The target is an HTH marR-type domain-containing protein: MADINNSAKNSAGQAALSPDGGAEGAPGAAKAPVWDIIELLFFAYRDFVGDPDEVLAKYAFGRAHHRVLHFVNRNPGMKVADLLDILNITKQSLGRVLKQLVDQGFVEQKEGEQDRRQRLLYVTAKGEALSLKLALLQTERIERAFGQLGPGSHDTARRFLTAMIDDDNREGVLRLMARADRVKRG

The starting design is a 67-residue minibinder: SSSSARIARELRRAIRRHREKLGERAYQRLLRQIDDVMARAGELTELELMGAVNAVVEAFEQALIEQ

Here is the predicted structure of the unmutated complex.
Amino acid sequence: MADINNSAKNSAGQAALSPDGGAEGAPGAAKAPVWDIIELLFFAYRDFVGDPDEVLAKYAFGRAHHRVLHFVNRNPGMKVADLLDILNITKQSLGRVLKQLVDQGFVEQKEGEQDRRQRLLYVTAKGEALSLKLALLQTERIERAFGQLGPGSHDTARRFLTAMIDDDNREGVLRLMARADRVKRG
Amino acid sequence: SSSSARIARELRRAIRRHREKLGERAYQRLLRQIDDVMARAGELTELELMGAVNAVVEAFEQALIEQ
Repeated sequence: MADINNSAKNSAGQAALSPDGGAEGAPGAAKAPVWDIIELLFFAYRDFVGDPDEVLAKYAFGRAHHRVLHFVNRNPGMKVADLLDILNITKQSLGRVLKQLVDQGFVEQKEGEQDRRQRLLYVTAKGEALSLKLALLQTERIERAFGQLGPGSHDTARRFLTAMIDDDNREGVLRLMARADRVKRG
Repeated sequence: SSSSARIARELRRAIRRHREKLGERAYQRLLRQIDDVMARAGELTELELMGAVNAVVEAFEQALIEQ
């Protein structure tokens, strides 16, 4: 059975092949998940949401407080129910965060004119100042990134992120943003 | 217009909206500060403009605390 040992010599010849040969023409390349985009979304978001942390920590605030403050600042007179829908969190979670923002003087609640059981949400002067400070921090990262990419990158990024929103939600999100842009003038 | 210039305009509007709470001296000081920043915007890089606007935001915060 010396011929079996000759097959081992053929295996030795294949053992001389580069172990890095999986890069060219690999069968998985045509159907592989887009791991780069999946992971880049995680790492980019992780770093982006961290920028406000030091400023927020001065008030014992976290990222939930920032999200609430942001949307109330952008949408004066927002109802609690509308904010729950945007944030997709529990009423109990929002209630705690909102109480902390109100108690420290960043947000105020007013009764609705047509239904006094409704609570309408507004930022205070202090809340508006904090919102602008946090927006500057986040804008700095975004503008630095666009500066590295060149012309047209803002439009491309906007279109990509819009396409990532669920079809059923996209039109509503765009309307919310457009309304907020108009209201900032009043 | 640049992102910093848009935020500067929002800050100016916020200063004007809160004139009574700020008091006249702080209001006029803050208004001059943001107007000076906006007048120089064409001479500044985006990063420099951001820093200048942030300095006025911090002054605005401080003025509100002093009330």

The site is a helical face of the target, where Leu132 and Leu136 lie among charged Glu128, Lys133, Glu140 and Glu143. The binder covers it with helices 1 and 3. Every change is in the binder, and every residue numbered above 100 is the target's. All structures and shifts in binding are computed, and none is checked by measurement.

True or false: would His18Asn with Met50Glu boost predicted affinity?

Result: False; predicted affinity goes down. In helix 1, Asn18 keeps histidine's contact with Ala125 and hydrogen bond to Glu128. In helix 3, Met50 lies against Thr139, Glu140 and Glu143, whereas Glu50 reaches only Glu140, probably an unwelcome meeting of acids. The start remains the working design.

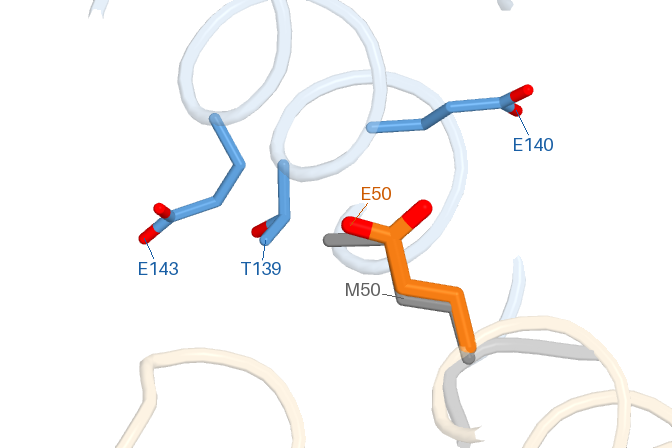
Met50Glu beside Thr139, Glu140 and Glu143, with the old side chain gray, the new one orange and target residues blue. Here and below, any dashes link polar atoms that lie close in one sampled model; some don't hold up in repeat predictions, and the text doesn't count them.

Do Leu44Met and Glu61Gln leave predicted binding intact?

Result: Yes, and they improve it in the model. Loop position 44 has no lasting target contact either way. In helix 3, Gln61 trades a salt bridge with Lys133 for contact with Ala129, while binder Asn54 gains a hydrogen bond to that lysine, perhaps compensating. This mutant becomes the working design.

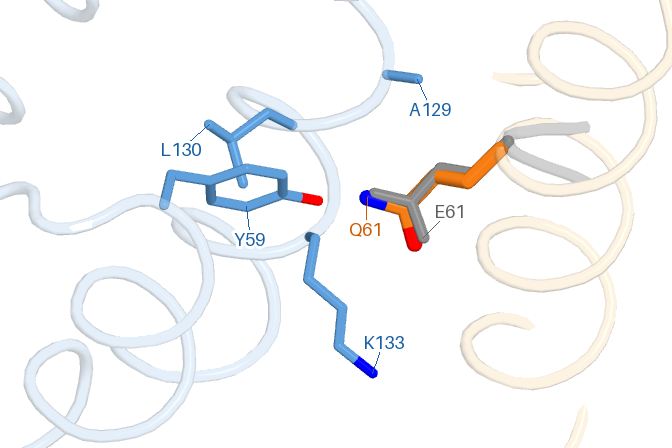
Glu61Gln with target Ala129, Leu130 and Lys133.

Where does Met50Leu with Val57Ile belong: stronger binder, weaker binder, or no change?

Result: Stronger binder, by prediction. Leu50 keeps Glu140 and exchanges Thr139 for Leu136. Ile57, one carbon larger than valine, adds Leu132 to its contacts with Lys133 and Leu136. Helix 3 plausibly covers the target's leucines more snugly. Both changes stay.

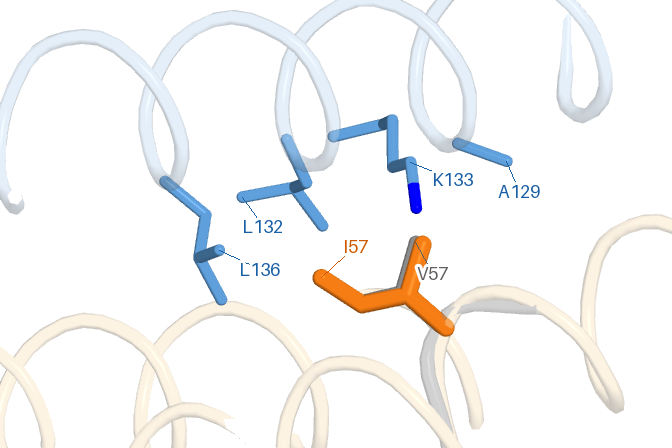
Val57Ile with target Leu132, Lys133 and Leu136.

Do Ala14Val, Glu58Phe and Phe60Tyr together improve predicted binding?

Result: No, they make it much worse in the model. Val14 still touches Glu128, and Tyr60 keeps Ala129 while adding a hydrogen bond to Ala125's backbone. Phe58, however, forfeits a salt bridge with Lys133 and finds no replacement partner, a likely cost. We discard all three.

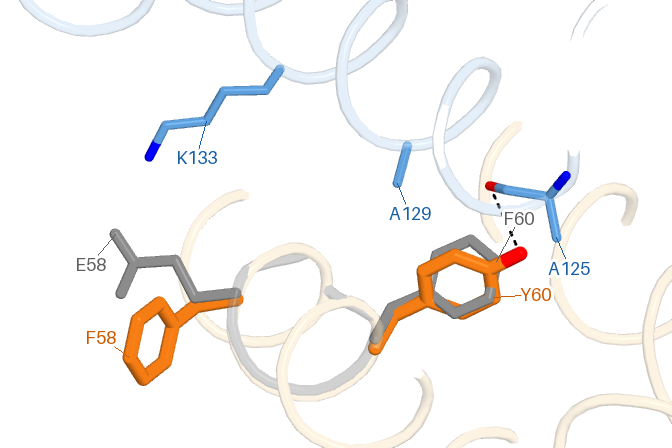
Phe60Tyr and Glu58Phe with target Ala125, Ala129 and Lys133.

True or false: would Ile7Leu, Ile15Leu and Leu31Ile raise predicted affinity?

Result: True, predicted affinity goes up. In helix 1, Leu7 keeps Leu136 but lets go of Thr139. Positions 15 and 31, in helices 1 and 2, have no regular target contact before or after. The contacts do not explain the gain, and all three join the working design.

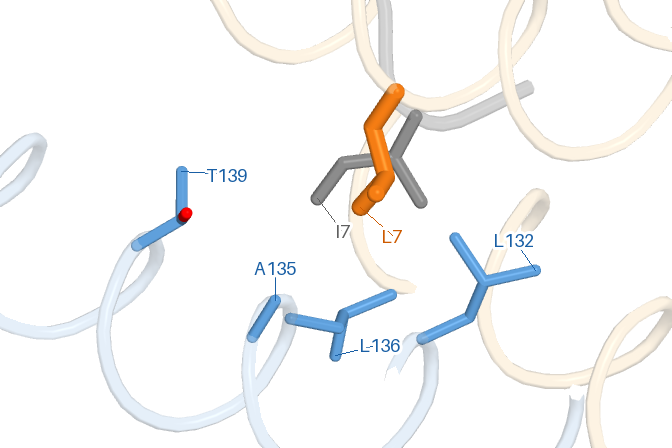
Ile7Leu with target Leu132, Leu136 and Thr139.

Does predicted binding survive Glu46Asp with Glu58Asp?

Result: Yes, it is essentially untouched in the model. Both helix 3 acids shorten. Asp46 no longer rests against Glu143, though their charges stay close, and Asp58 preserves the salt bridge with Lys133. Charge may matter more than reach here. The working design keeps its glutamates.

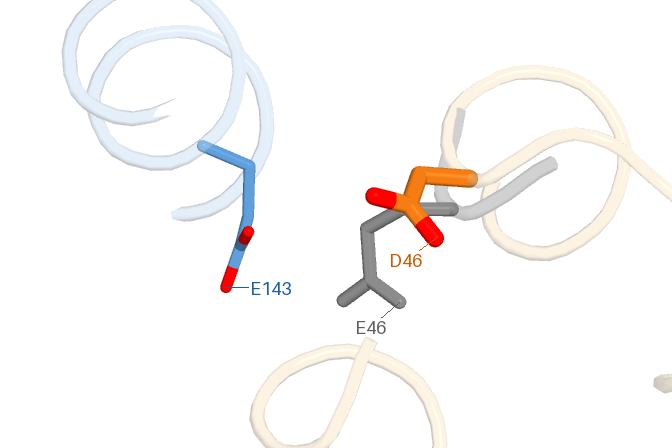
Glu46Asp beside target Glu143.

Into which bin does Glu46Pro with Ile57Phe fall: stronger, weaker, or no change?

Result: A far weaker binder, by prediction. Glu46 normally meets Glu143, and Ile57 meets Leu132, Lys133 and Leu136, but this mutant cannot be placed reliably, so its contacts are unknown. Proline might disturb helix 3, or phenylalanine might crowd the interface. Neither is kept.

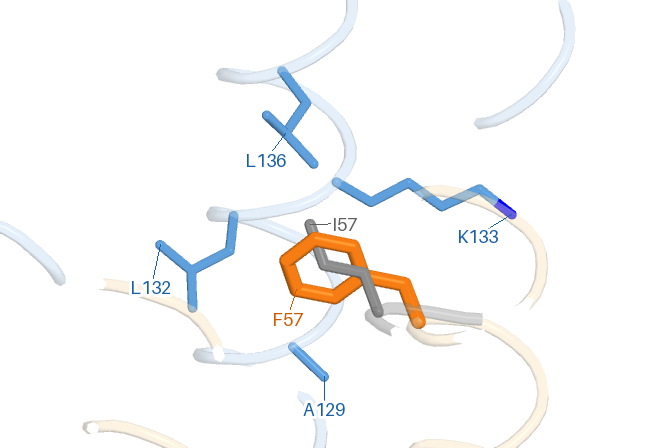
Position 57, the site of Ile57Phe, with target Leu132, Lys133 and Leu136.

Does Leu47Arg with Ile65Ala improve predicted binding?

Result: Yes, the model favors it. Position 47 loses its contact with Arg144, position 65 has none either way, and binder Leu50 shifts from Thr139 and Glu143 toward Leu136. Helix 3 may sit better, although neither new side chain holds the target directly. We carry both forward.

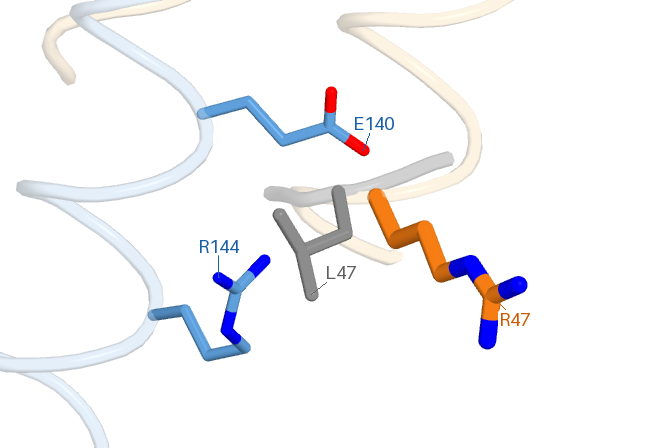
Leu47Arg with target Glu140 and Arg144.

True or false: would Arg17Glu, His18Asn and Asp35Arg boost predicted affinity?

Result: False; predicted affinity drops steeply. In helix 1, Arg17's salt bridge with Glu128 gives way to two neighboring negative charges. Asn18 again preserves histidine's contacts, and position 35 stays off the interface. The charge reversal at 17 is the likeliest cause, though it is not tested alone. The working design stands.

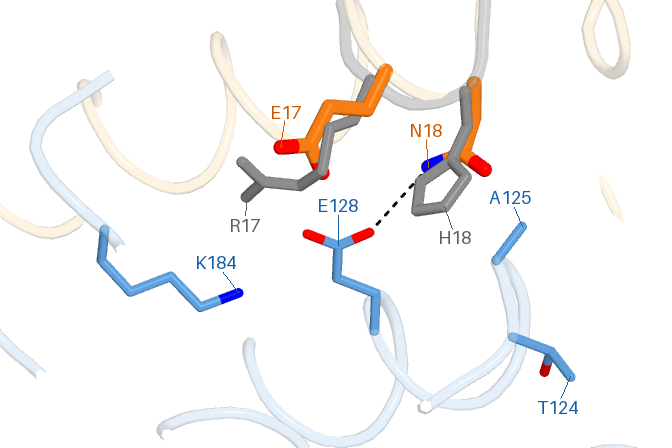
His18Asn and Arg17Glu with target Ala125, Glu128 and Lys184.

Do Leu7Arg and Glu10Lys leave predicted binding intact?

Result: No, they impair it in the model. Arg7 still meets Leu136, but brings a charge to an oily surface. Lys10 only grazes Leu132, where glutamate makes fuller contact. Both also add positive charge to helix 1, which runs near the target's Lys184 and Arg185 and may be repelled. Neither stays.

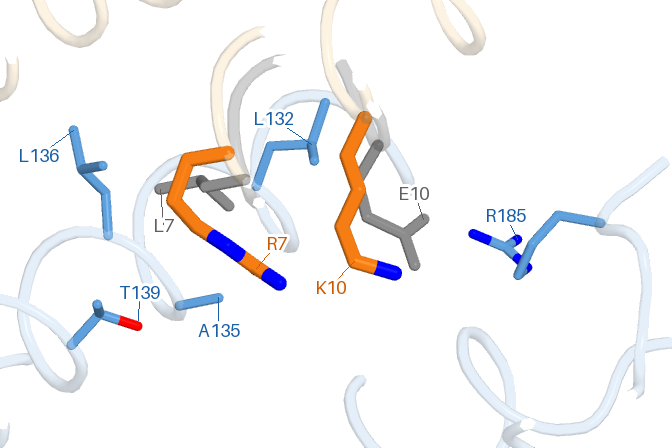
Leu7Arg and Glu10Lys with target Leu132, Leu136 and Arg185.

How would you sort Ile57Leu with Leu64Lys: stronger binder, weaker binder, or no change?

Result: A much weaker predicted binder. Leu57 keeps Leu132 and Lys133 but swaps Leu136 for Ala129, suggesting that branching matters even at equal size. Lys64 retains Ala125 and also meets Lys126, a potentially repulsive neighbor. Either could be responsible, and we drop both.

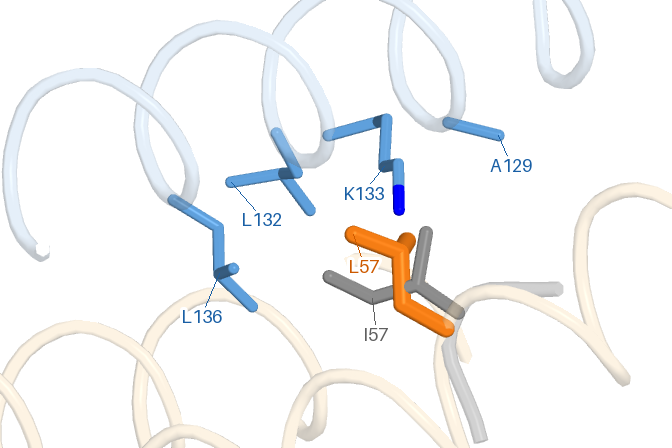
Ile57Leu with target Ala129, Leu132, Lys133 and Leu136.

Does Glu46Leu with Gln61Ser improve predicted binding?

Result: No, the prediction is far worse. Leu46 still touches Glu143 and removes the pairing of like charges, which might seem helpful. But short Ser61 hardly reaches Ala129, where glutamine rests, and binder Leu50 loses Leu136. Thinner packing may contribute. The working design is unchanged.

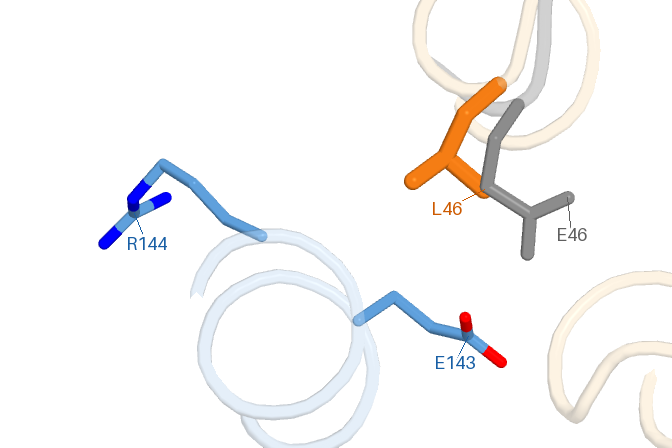
Glu46Leu with target Glu143 and Arg144.

True or false: would Glu46Leu with Leu64Met raise predicted affinity?

Result: False; predicted affinity falls sharply. Leu46 still meets Glu143 and Met64 still meets Ala125, so contacts explain little. Both Leu46 mutants fare badly while the Asp46 mutant holds level, hinting that an acid helps here, perhaps by stabilizing the start of helix 3. We keep neither change.

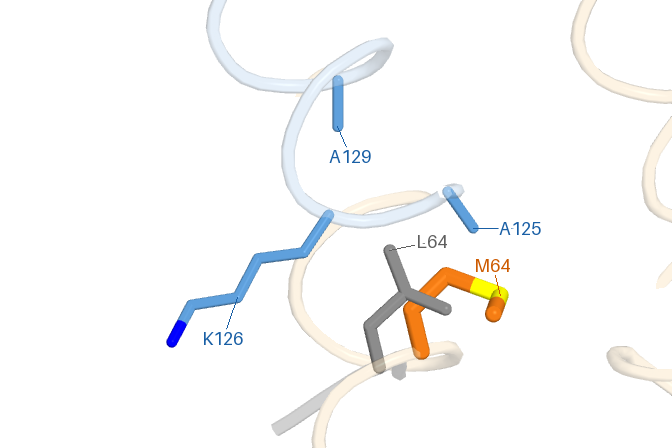
Leu64Met with target Ala125, Lys126 and Ala129.

Do His18Leu, Leu50Asn and Asn54Tyr preserve predicted binding?

Result: No, they weaken it in the model. Leu18 keeps Ala125 but cannot hydrogen-bond to Glu128. Asn50 replaces nonpolar contact with Leu136 by a hydrogen bond to its backbone. Tyr54 extends to Leu137 but gives up the hydrogen bond to Lys133. The new contacts apparently do not repay the losses, and the mutant is set aside.

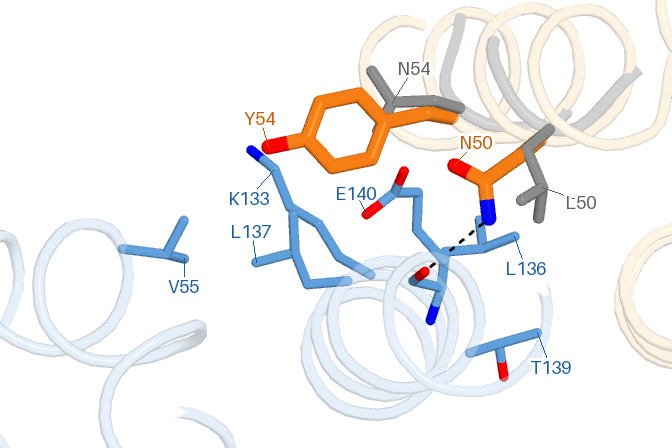
Asn54Tyr and Leu50Asn with target Lys133, Leu136, Leu137 and Glu140.

Which bin suits Leu7Phe with Leu11Met: stronger, weaker, or no change?

Result: Far weaker, by prediction. Phe7 spreads from Leu136 onto Ala135 and Thr139, but Met11 only brushes Leu132, which leucine covers, and binder Leu50 loses Leu136. The bulky ring may be nudging its neighbors out of place. Neither change is adopted.

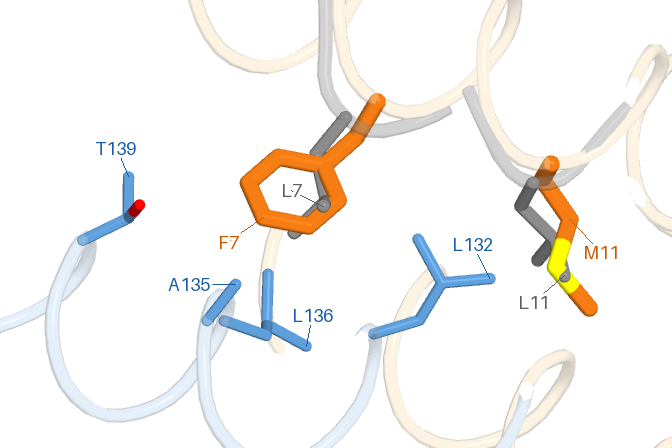
Leu7Phe and Leu11Met with target Leu132, Ala135, Leu136 and Thr139.

The best design overall carries Ile7Leu, Ile15Leu, Leu31Ile, Leu44Met, Leu47Arg, Met50Leu, Val57Ile, Glu61Gln and Ile65Ala. It is predicted to bind far better than the start, with a confidently modelled interface.

Its sequence is: SSSSARLARELRRALRRHREKLGERAYQRLIRQIDDVMARAGEMTERELLGAVNAVIEAFQQALAEQ

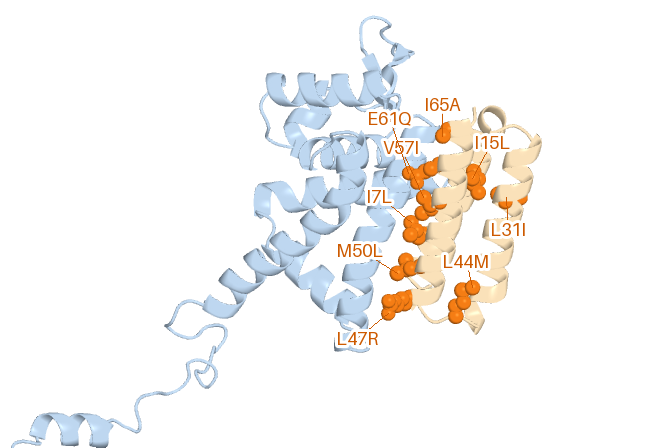
The final complex, with the target pale blue, the binder pale orange and side chains that differ from the start as orange spheres.

So what does this target want? Because changes arrive in groups, each position's role is an inference. The predictions favor medium-sized aliphatic side chains over the target's Leu132 and Leu136, supplied by binder Leu7, Leu11, Leu50, Val53 and Ile57. Farther along, binder Phe60 and Gln61 cover Ala129, and Leu64 covers Ala125.

Around that patch they favor matched polar partners: binder Arg17 and His18 for Glu128, Asn54 and an acid at 58 for Lys133, and Ser3 for Glu143. They also favor keeping an acid at 46, despite its negative neighbor. They argue against charges at 7, 50 or 64, new aromatic rings at 7, 54, 57 or 58, and charge reversal at 17, even when such mutants gain contacts.